# Fitting a minibinder to the chemotaxis protein CheW

An arginine stands out on a loop of CheW, offering a partner both a positive charge and a long side chain to lean against. Nearby strands carry valine and isoleucine, which suit nonpolar neighbours. This CheW comes from Eubacteriales, and the binder is a 68-residue miniprotein of helices and strands.

Target sequence: MGSSINDVNILIDNTSPEEIENKYLTFFCDEQLFGISIAHVVQIVGMQKITAIPESPDYMKGIINLRGNIIPVIDTRVRLKKHQITYDERTCIIISTIGDLTTGLIVDGVDEVINVEKGVIIPTPKSATDTANQYVSGVVTLGNKTILIMDIQKMFTKSEIEQISQ

Starting binder: MTQFERNVAELERLADEYREHFRLRKEGDFYFLYKDGNLVELFNAKLPQAPDLAEYAVNYIRKWAAAQ

Predicted starting complex, target first:
Amino acid sequence: MGSSINDVNILIDNTSPEEIENKYLTFFCDEQLFGISIAHVVQIVGMQKITAIPESPDYMKGIINLRGNIIPVIDTRVRLKKHQITYDERTCIIISTIGDLTTGLIVDGVDEVINVEKGVIIPTPKSATDTANQYVSGVVTLGNKTILIMDIQKMFTKSEIEQISQ
Amino acid sequence: MTQFERNVAELERLADEYREHFRLRKEGDFYFLYKDGNLVELFNAKLPQAPDLAEYAVNYIRKWAAAQ
């Protein structure tokens, strides 16, 4: 019995709520695969018009307006000290929550939702040389894929959260 | 029916109408919309704004369909 039979004409899946804690949304940034817990995700949207915030850091691209909700967005590439690229049709914004705040991560594209039990996640070594490691809590290997588990709370400073949430 | 239930019913209808391109999947409290095998929309049904999130997904298909 393959899982593909369940997808075409069945629009309701009775998966239990506790399985969400083990699910991660994967996305690309500079050809590297990252994952964030789906529990923090509100939605994925395509690129929106971004209104820049004067005198903000280069990774703080500005705000977007989603149905009247003003949401700050950061560019994940720039936050991770990668060079910025021209956004294209694959570029997405992952809308997530940090406590009561709604934020957005601009990513090169989304990949899939995977199931990862916490015991499989290998903690990130402190001696790693990549600046992205300060935002990464662990690593998972699934087949030939290496997925860096990102802690979304670390992608925003406390000051940024306070200033934008006003 | 609630507004959320109406929006999800419409999303289900549209995904089925355009099944050569779209597939809608529900897991727990989350809805996943795939277009041509790629995840393009995702929303959390547990949130108070869920009716608006479902409507956004409906409009994704409608915008695509209008462009065909």

All structures and effects described here come from computation, and none is measured in the laboratory. Each variant carries one or more replacements and is compared with the parent, the best design up to that point.

## 1. Tyr56 to Arg

Q: What happens when Tyr56, in the binder's second helix, becomes Arg?

A: The replacement is predicted to be damaging. It trades an aromatic ring for a flexible, positive side chain. Neither the starting design nor this variant can be placed reliably on CheW, so contacts cannot explain the loss. Tyr56 stays.

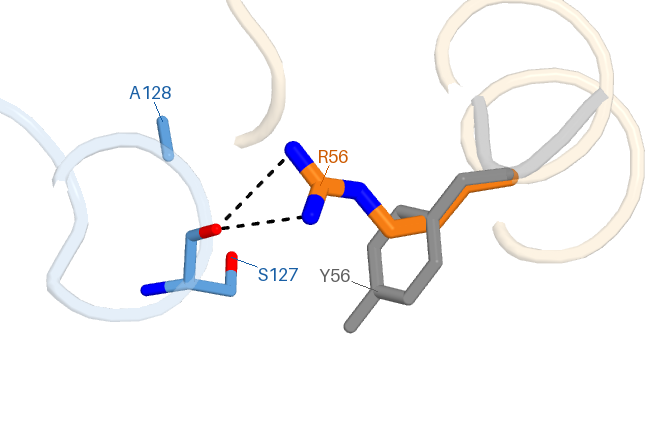
Tyr56 to Arg is shown near target Ser127 and Ala128, with the old side chain gray, the new one orange and target residues blue. These views use one predicted model apiece and draw its polar contacts as dashes; a bond that most other predictions lack is treated as absent in the text.

## 2. Glu27 to His

Q: How does the binder fare with Glu27 to His in its first strand?

A: The predicted effect is damaging, and Glu27 is kept. A negative charge gives way to a mostly neutral ring, but with both poses uncertain, no particular target partner can be said to be lost.

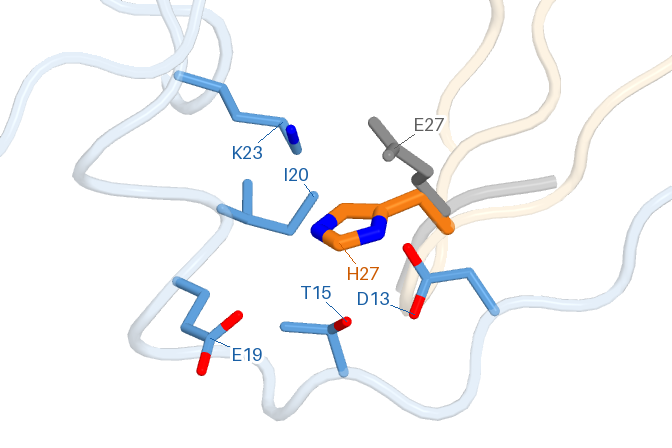
Glu27 to His appears with target Asp13, Glu19 and Lys23.

## 3. Leu42 to Met

Q: What follows from Leu42 to Met in the binder's third strand?

A: This too is predicted to be damaging. Both residues are nonpolar, although methionine is unbranched and more flexible. There is still no dependable pose to interpret, and leucine remains.

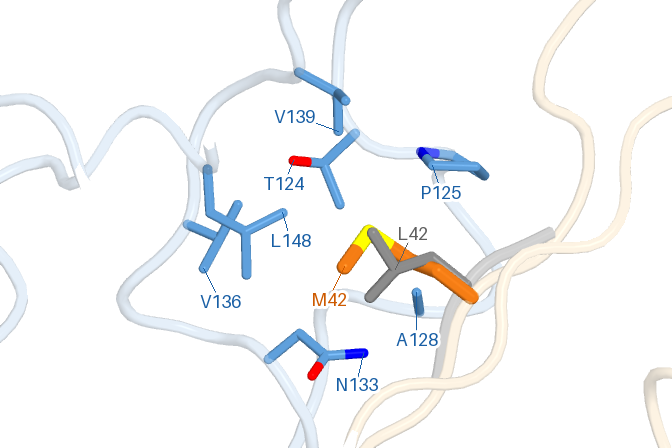
Leu42 to Met is drawn with target Pro125, Val136, Val139 and Leu148.

## 4. Phe30 to Asn

Q: What does Phe30 to Asn do in the binder's second strand?

A: It is predicted to be damaging and is dropped. Exchanging a large ring for a small amide removes nonpolar surface, which might matter to the fold or to the interface. The uncertain poses cannot say which.

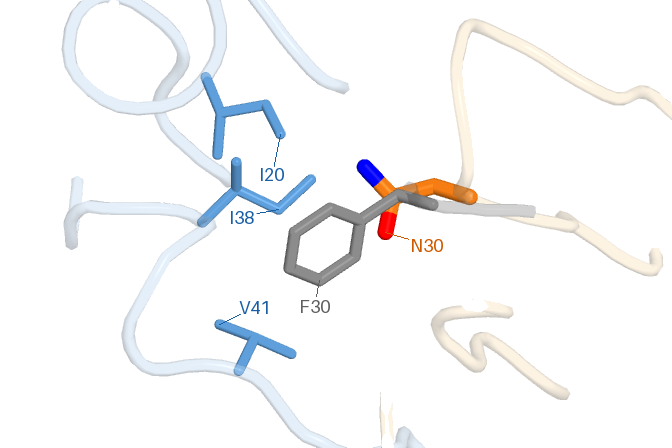
Phe30 to Asn is shown beside target Ile20, Ile38 and Val41.

## 5. Lys26 to Glu

Q: What is the effect of Lys26 to Glu in the binder's first strand?

A: The charge reversal is predicted to be damaging. The binder again has no settled position on CheW, leaving the cause open. The starting design remains the parent.

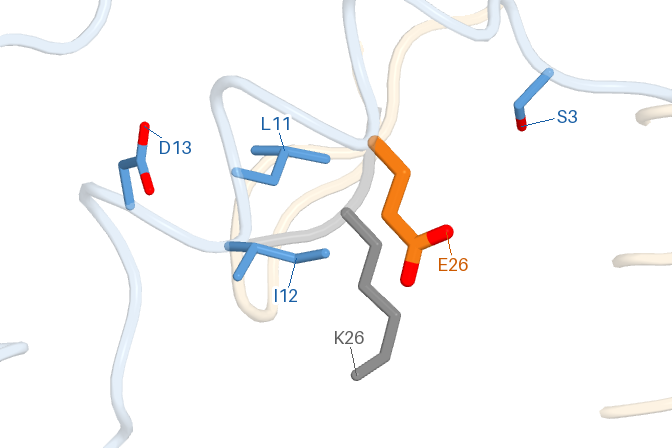
Lys26 to Glu appears near target Leu11, Ile12 and Asp13.

## 6. Asn38 to Arg

Q: What happens when Asn38, in the binder's third strand, becomes Arg?

A: The replacement is predicted to be advantageous, and this variant becomes the parent. A credible pose now emerges, with binder Arg38 lying against target Arg90. Their positive charges are close, which would normally be unfavorable. Arginines can, however, stack their flat ends, so packing may offset the repulsion.

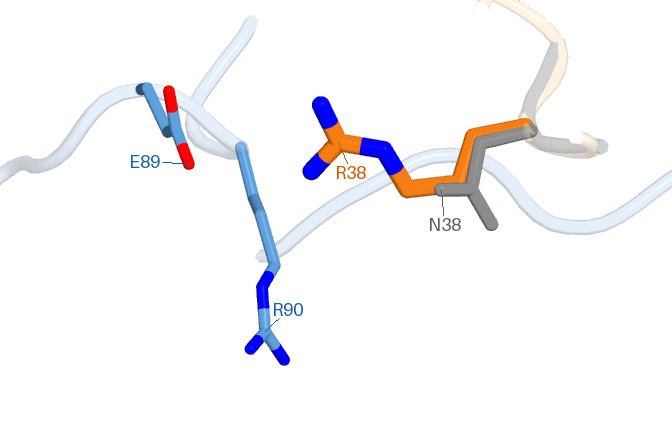
Asn38 to Arg is drawn with target Glu89 and Arg90.

## 7. Phe32 to Tyr

Q: How does the binder fare with Phe32 to Tyr in its second strand?

A: The change is predicted to be strongly advantageous and is carried forward. Both rings rest on target Val113, so tyrosine preserves that nonpolar contact while adding a hydroxyl. Elsewhere, binder Tyr56 loses a hydrogen bond to target Gln48. These contacts do not explain so large a gain.

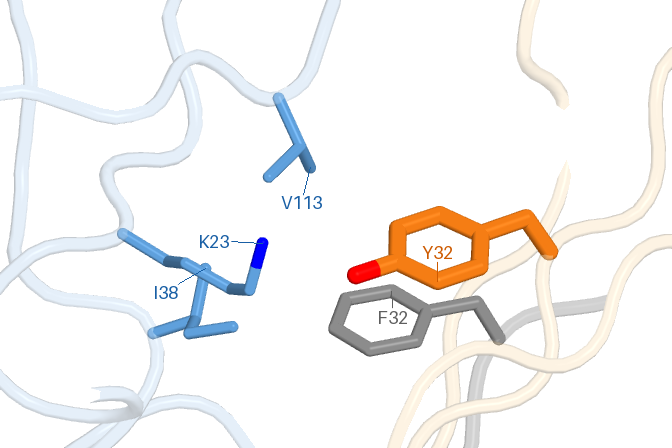
Phe32 to Tyr is shown with target Lys23, Ile38 and Val113.

## 8. Asp29 to Glu

Q: What follows from Asp29 to Glu in a binder loop?

A: It is predicted to be tolerated, with essentially no change, so the parent stands. Either acidic side chain only grazes target Ile20. Binder Tyr56 regains its hydrogen bond to target Gln48, which suggests that this bond alone counts for little.

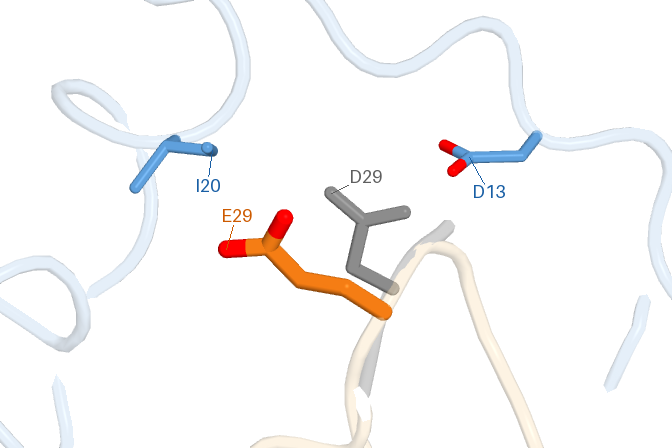
Asp29 to Glu appears beside target Asp13 and Ile20.

## 9. Leu39 to Lys

Q: What does Leu39 to Lys do in the binder's third strand?

A: It is predicted to be severely damaging, and Leu39 stays. The leucine sits against target Glu112, so a positive charge might look attractive here, yet the lysine variant has no reliable pose. The position probably needs compact nonpolar bulk, even beside an acidic residue.

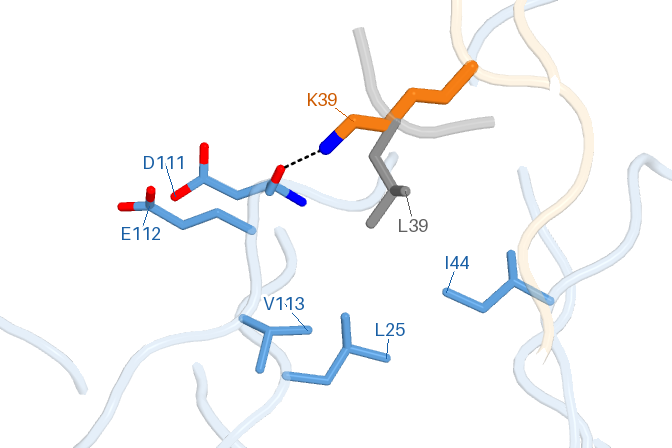
Leu39 to Lys is drawn with target Leu25, Ile44, Asp111 and Glu112.

## 10. Leu42 to Ala

Q: What is the effect of Leu42 to Ala in the binder's third strand?

A: The prediction is strongly damaging, and the variant is set aside. Alanine still contacts target Ile44, as leucine does, and adds a hydrogen bond between their backbones, but the binder adopts a different pose. Since methionine also fares worse in the starting design, leucine's size and branched shape may both matter.

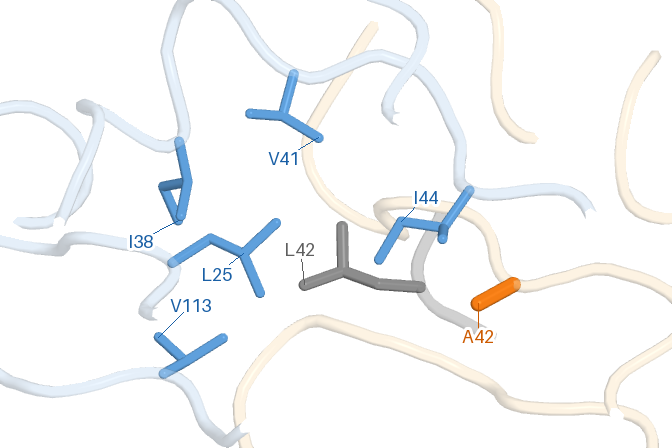
Leu42 to Ala is shown with target Leu25, Val41 and Ile44.

## 11. Arg25 to Tyr, Lys26 to Pro, Asp29 to Asn and Asp52 to Tyr

Q: What happens when the binder combines Arg25 to Tyr and Lys26 to Pro in its first strand, Asp29 to Asn in a loop, and Asp52 to Tyr in its second helix?

A: The combination is predicted to be damaging, and none of it is kept. Tyr25 reaches target Ile5, where arginine has no lasting partner, while Pro26 gives up lysine's light contact with target Ile12 and Asp13. Asn29 brushes target Asp13 and Thr15 as well as Ile20. Tyr52, like the aspartate, lies against target Arg67.

The pose shifts, adding hydrogen bonds from the binder's Asn44 backbone to that of target Val42 and from binder Tyr56 to target Gln48, plus a salt bridge between binder Glu55 and target Arg67. Proline may disturb the strand, or the lost negative charge at position 52 may matter, but no single cause is isolated.

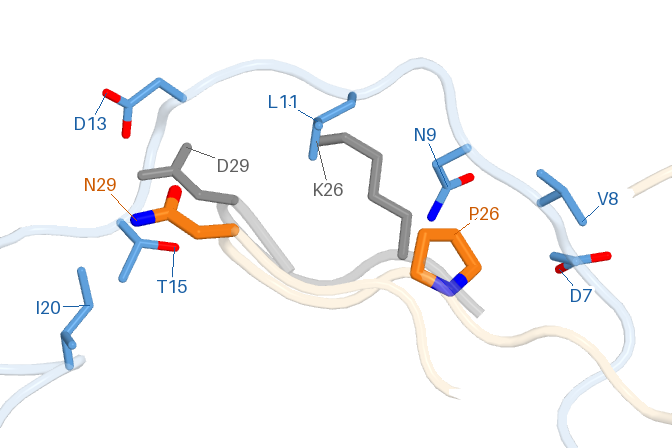
Lys26 to Pro and Asp29 to Asn appear with target Leu11, Asp13, Thr15 and Ile20.

## 12. Val40 to Ser

Q: How does the binder fare with Val40 to Ser in its third strand?

A: This replacement is predicted to be advantageous and joins the parent. Both side chains only skim target Ile44. Elsewhere, binder Asn44 gains a backbone hydrogen bond with target Val42, and binder Tyr56 bonds to target Gln48. The smaller residue may let the strand settle against CheW, although both bonds also appear in variant 11 and so cannot guarantee a gain.

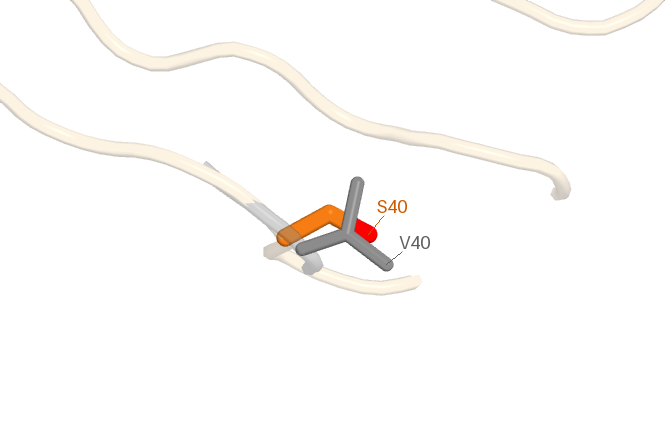
Val40 to Ser is shown with no target residue close enough to draw.

## 13. Leu24 to Val

Q: What follows from Leu24 to Val in the binder's first strand?

A: The swap is predicted to be tolerated, leaving the design about level. Neither residue holds a steady contact with CheW, which fits the lack of effect. The parent keeps Leu24.

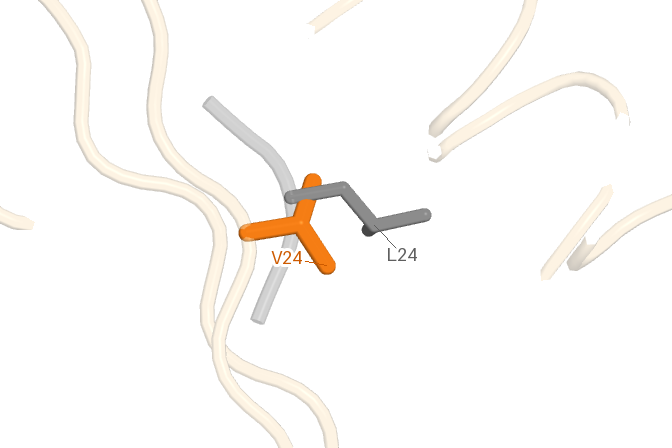
Leu24 to Val appears without nearby target residues.

## 14. Asp16 to Thr, Phe43 to Ala, Asp52 to Phe and Tyr56 to Met

Q: What happens when the binder combines Asp16 to Thr in its first helix, Phe43 to Ala in its third strand, and Asp52 to Phe and Tyr56 to Met in its second helix?

A: Together they are predicted to be severely damaging, and all are discarded. The binder can no longer be placed with confidence. In the parent, Asp16 has no steady target partner, Phe43 lightly touches target Val42 and Gln43, and Asp52 leans on target Arg67. Binder Tyr56 covers target Val45 and hydrogen bonds to Gln48 and the Gly46 backbone.

Methionine cannot reproduce that pairing of ring and hydroxyl, which is one plausible cause. Losing the bulk of Phe43 or the charge of Asp52 could also contribute.

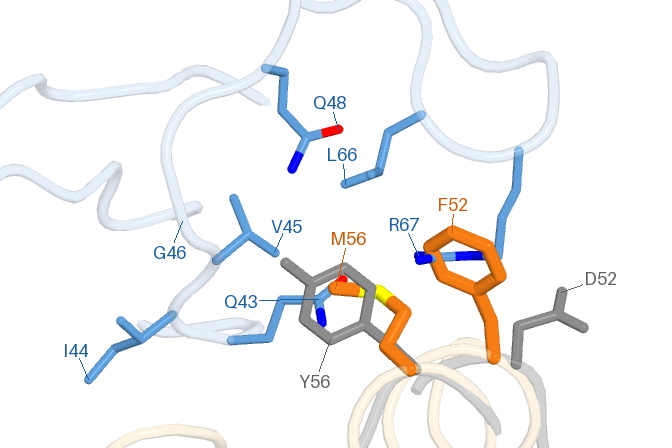
Tyr56 to Met and Asp52 to Phe are overlaid on the parent near target Val45, Gly46, Gln48 and Arg67.

## 15. Gln3 to Glu

Q: What does Gln3 to Glu do in the binder's first helix?

A: It is predicted to be tolerated, with no clear gain, and the parent is unchanged. Neither side chain engages the target steadily. Binder Asp52 and Glu55 both gain salt bridges to target Arg67, a reminder that attractive contacts in a model need not improve the overall prediction.

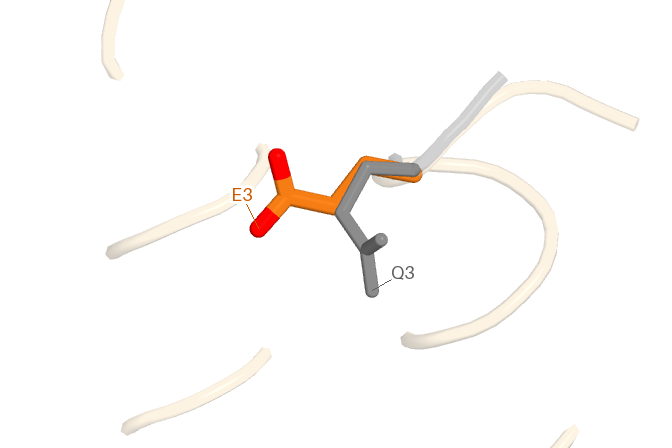
Gln3 to Glu is drawn with no target residue in range.

## 16. Gln3 to Glu, Glu12 to Arg, Glu41 to Val and Leu53 to Ala

Q: What happens when the binder combines Gln3 to Glu and Glu12 to Arg in its first helix, Glu41 to Val in its third strand, and Leu53 to Ala in its second helix?

A: The set is predicted to be advantageous, and all of it enters the parent. Binder positions 3 and 12 have no steady target contact before or after. Val41 grazes only target Ile44, whereas glutamate also brushes Val45 and Gly46. Ala53 retains leucine's contact with target Gln43 but lets go of Val42.

The pose shifts. Binder Gln49 now meets target Val42, and binder Asp52 and Glu55 form salt bridges with target Arg67. Binder Leu39 leaves target Glu112, and binder Asn44 loses its backbone bond to target Val42. The smaller Ala53 may help the helix reseat, but it is not tested alone. Variant 15 suggests that Glu3 and the salt bridges are insufficient by themselves.

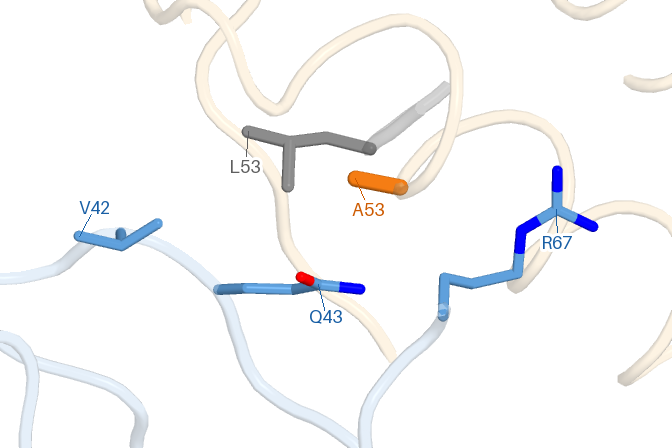
Leu53 to Ala is shown with target Val42, Gln43 and Arg67.

## 17. Lys26 to Arg

Q: What is the effect of Lys26 to Arg in the binder's first strand?

A: The exchange is predicted to be tolerated and roughly neutral. Although the pose shifts, the positive charge is preserved and neither residue has a lasting target contact. Lys26 is retained.

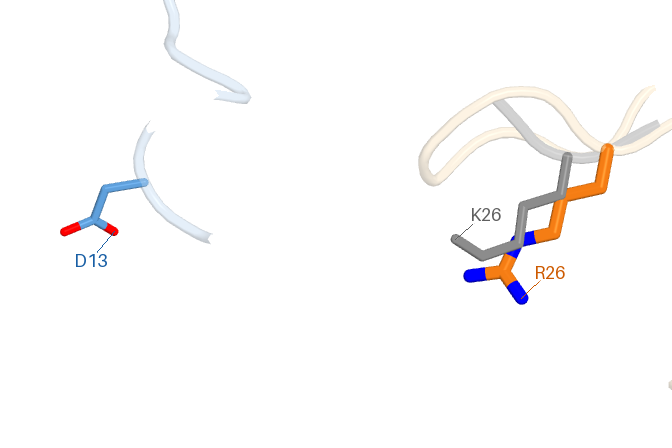
Lys26 to Arg appears near target Asp13.

## 18. Glu27 to Asp

Q: How does the binder fare with Glu27 to Asp in its first strand?

A: This is predicted to be tolerated without benefit, so Glu27 stays. Both acids form a salt bridge with target Lys23. Together with the poorer result for histidine in the starting design, this suggests that charge matters more here than length.

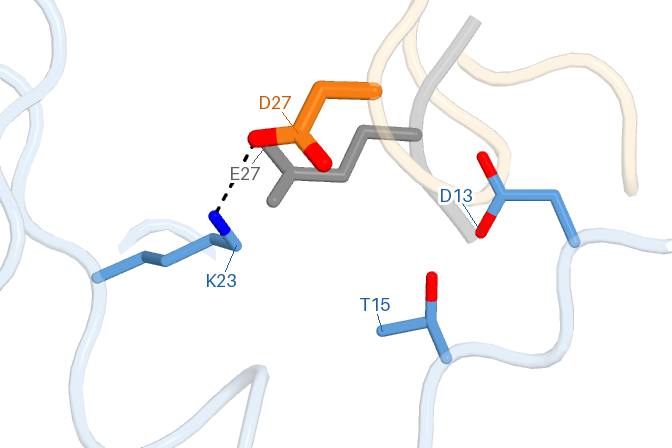
Glu27 to Asp is drawn with target Asp13, Thr15 and Lys23.

## What CheW wants from a binder

The best design is variant 16, predicted to be far better than the start and modelled with a confident interface. It carries Gln3 to Glu, Glu12 to Arg, Phe32 to Tyr, Asn38 to Arg, Val40 to Ser, Glu41 to Val and Leu53 to Ala.

Final binder: MTEFERNVAELRRLADEYREHFRLRKEGDFYYLYKDGRLSVLFNAKLPQAPDAAEYAVNYIRKWAAAQ

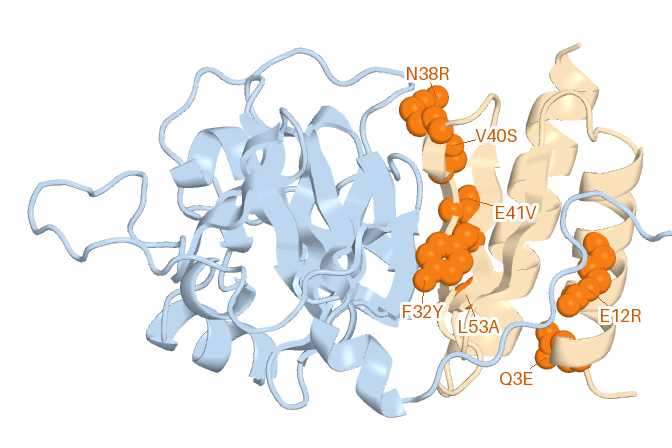
The whole final complex shows the target in pale blue and the binder in pale orange, with side chains that differ from the start as orange spheres.

The predictions favor a binder strand laid against CheW's nonpolar surface. Binder Leu42 meets target Ile44 through both packing and a backbone hydrogen bond, while binder Leu39 rests on target Val110. Leucine is preferred at both positions, with a small serine at 40. On the second strand, aromatic rings suit the site: binder Phe30 covers target Ile38 and binder Tyr32 covers target Val113, where tyrosine does much better than phenylalanine. Binder Arg38 is favored against target Arg90 despite their like charges.

Along the binder's second helix, Tyr56 offers its ring to target Val45 and a hydrogen bond to the target's Gly46 backbone. Binder Ala53 sits on target Gln43, and binder Gln49 and the loop residue Leu47 contact target Val42. Acidic side chains complete the modelled interface, with binder Asp52 and Glu55 at target Arg67, and either glutamate or aspartate at binder position 27 facing target Lys23.

The predictions argue against lysine at binder position 39 and alanine or methionine at 42. With less structural support, they also disfavor removing the rings at 30 and 56 or the acid at 27. Extra hydrogen bonds and salt bridges do not reliably improve a design, so the favored course is to preserve the leucines and aromatic rings first.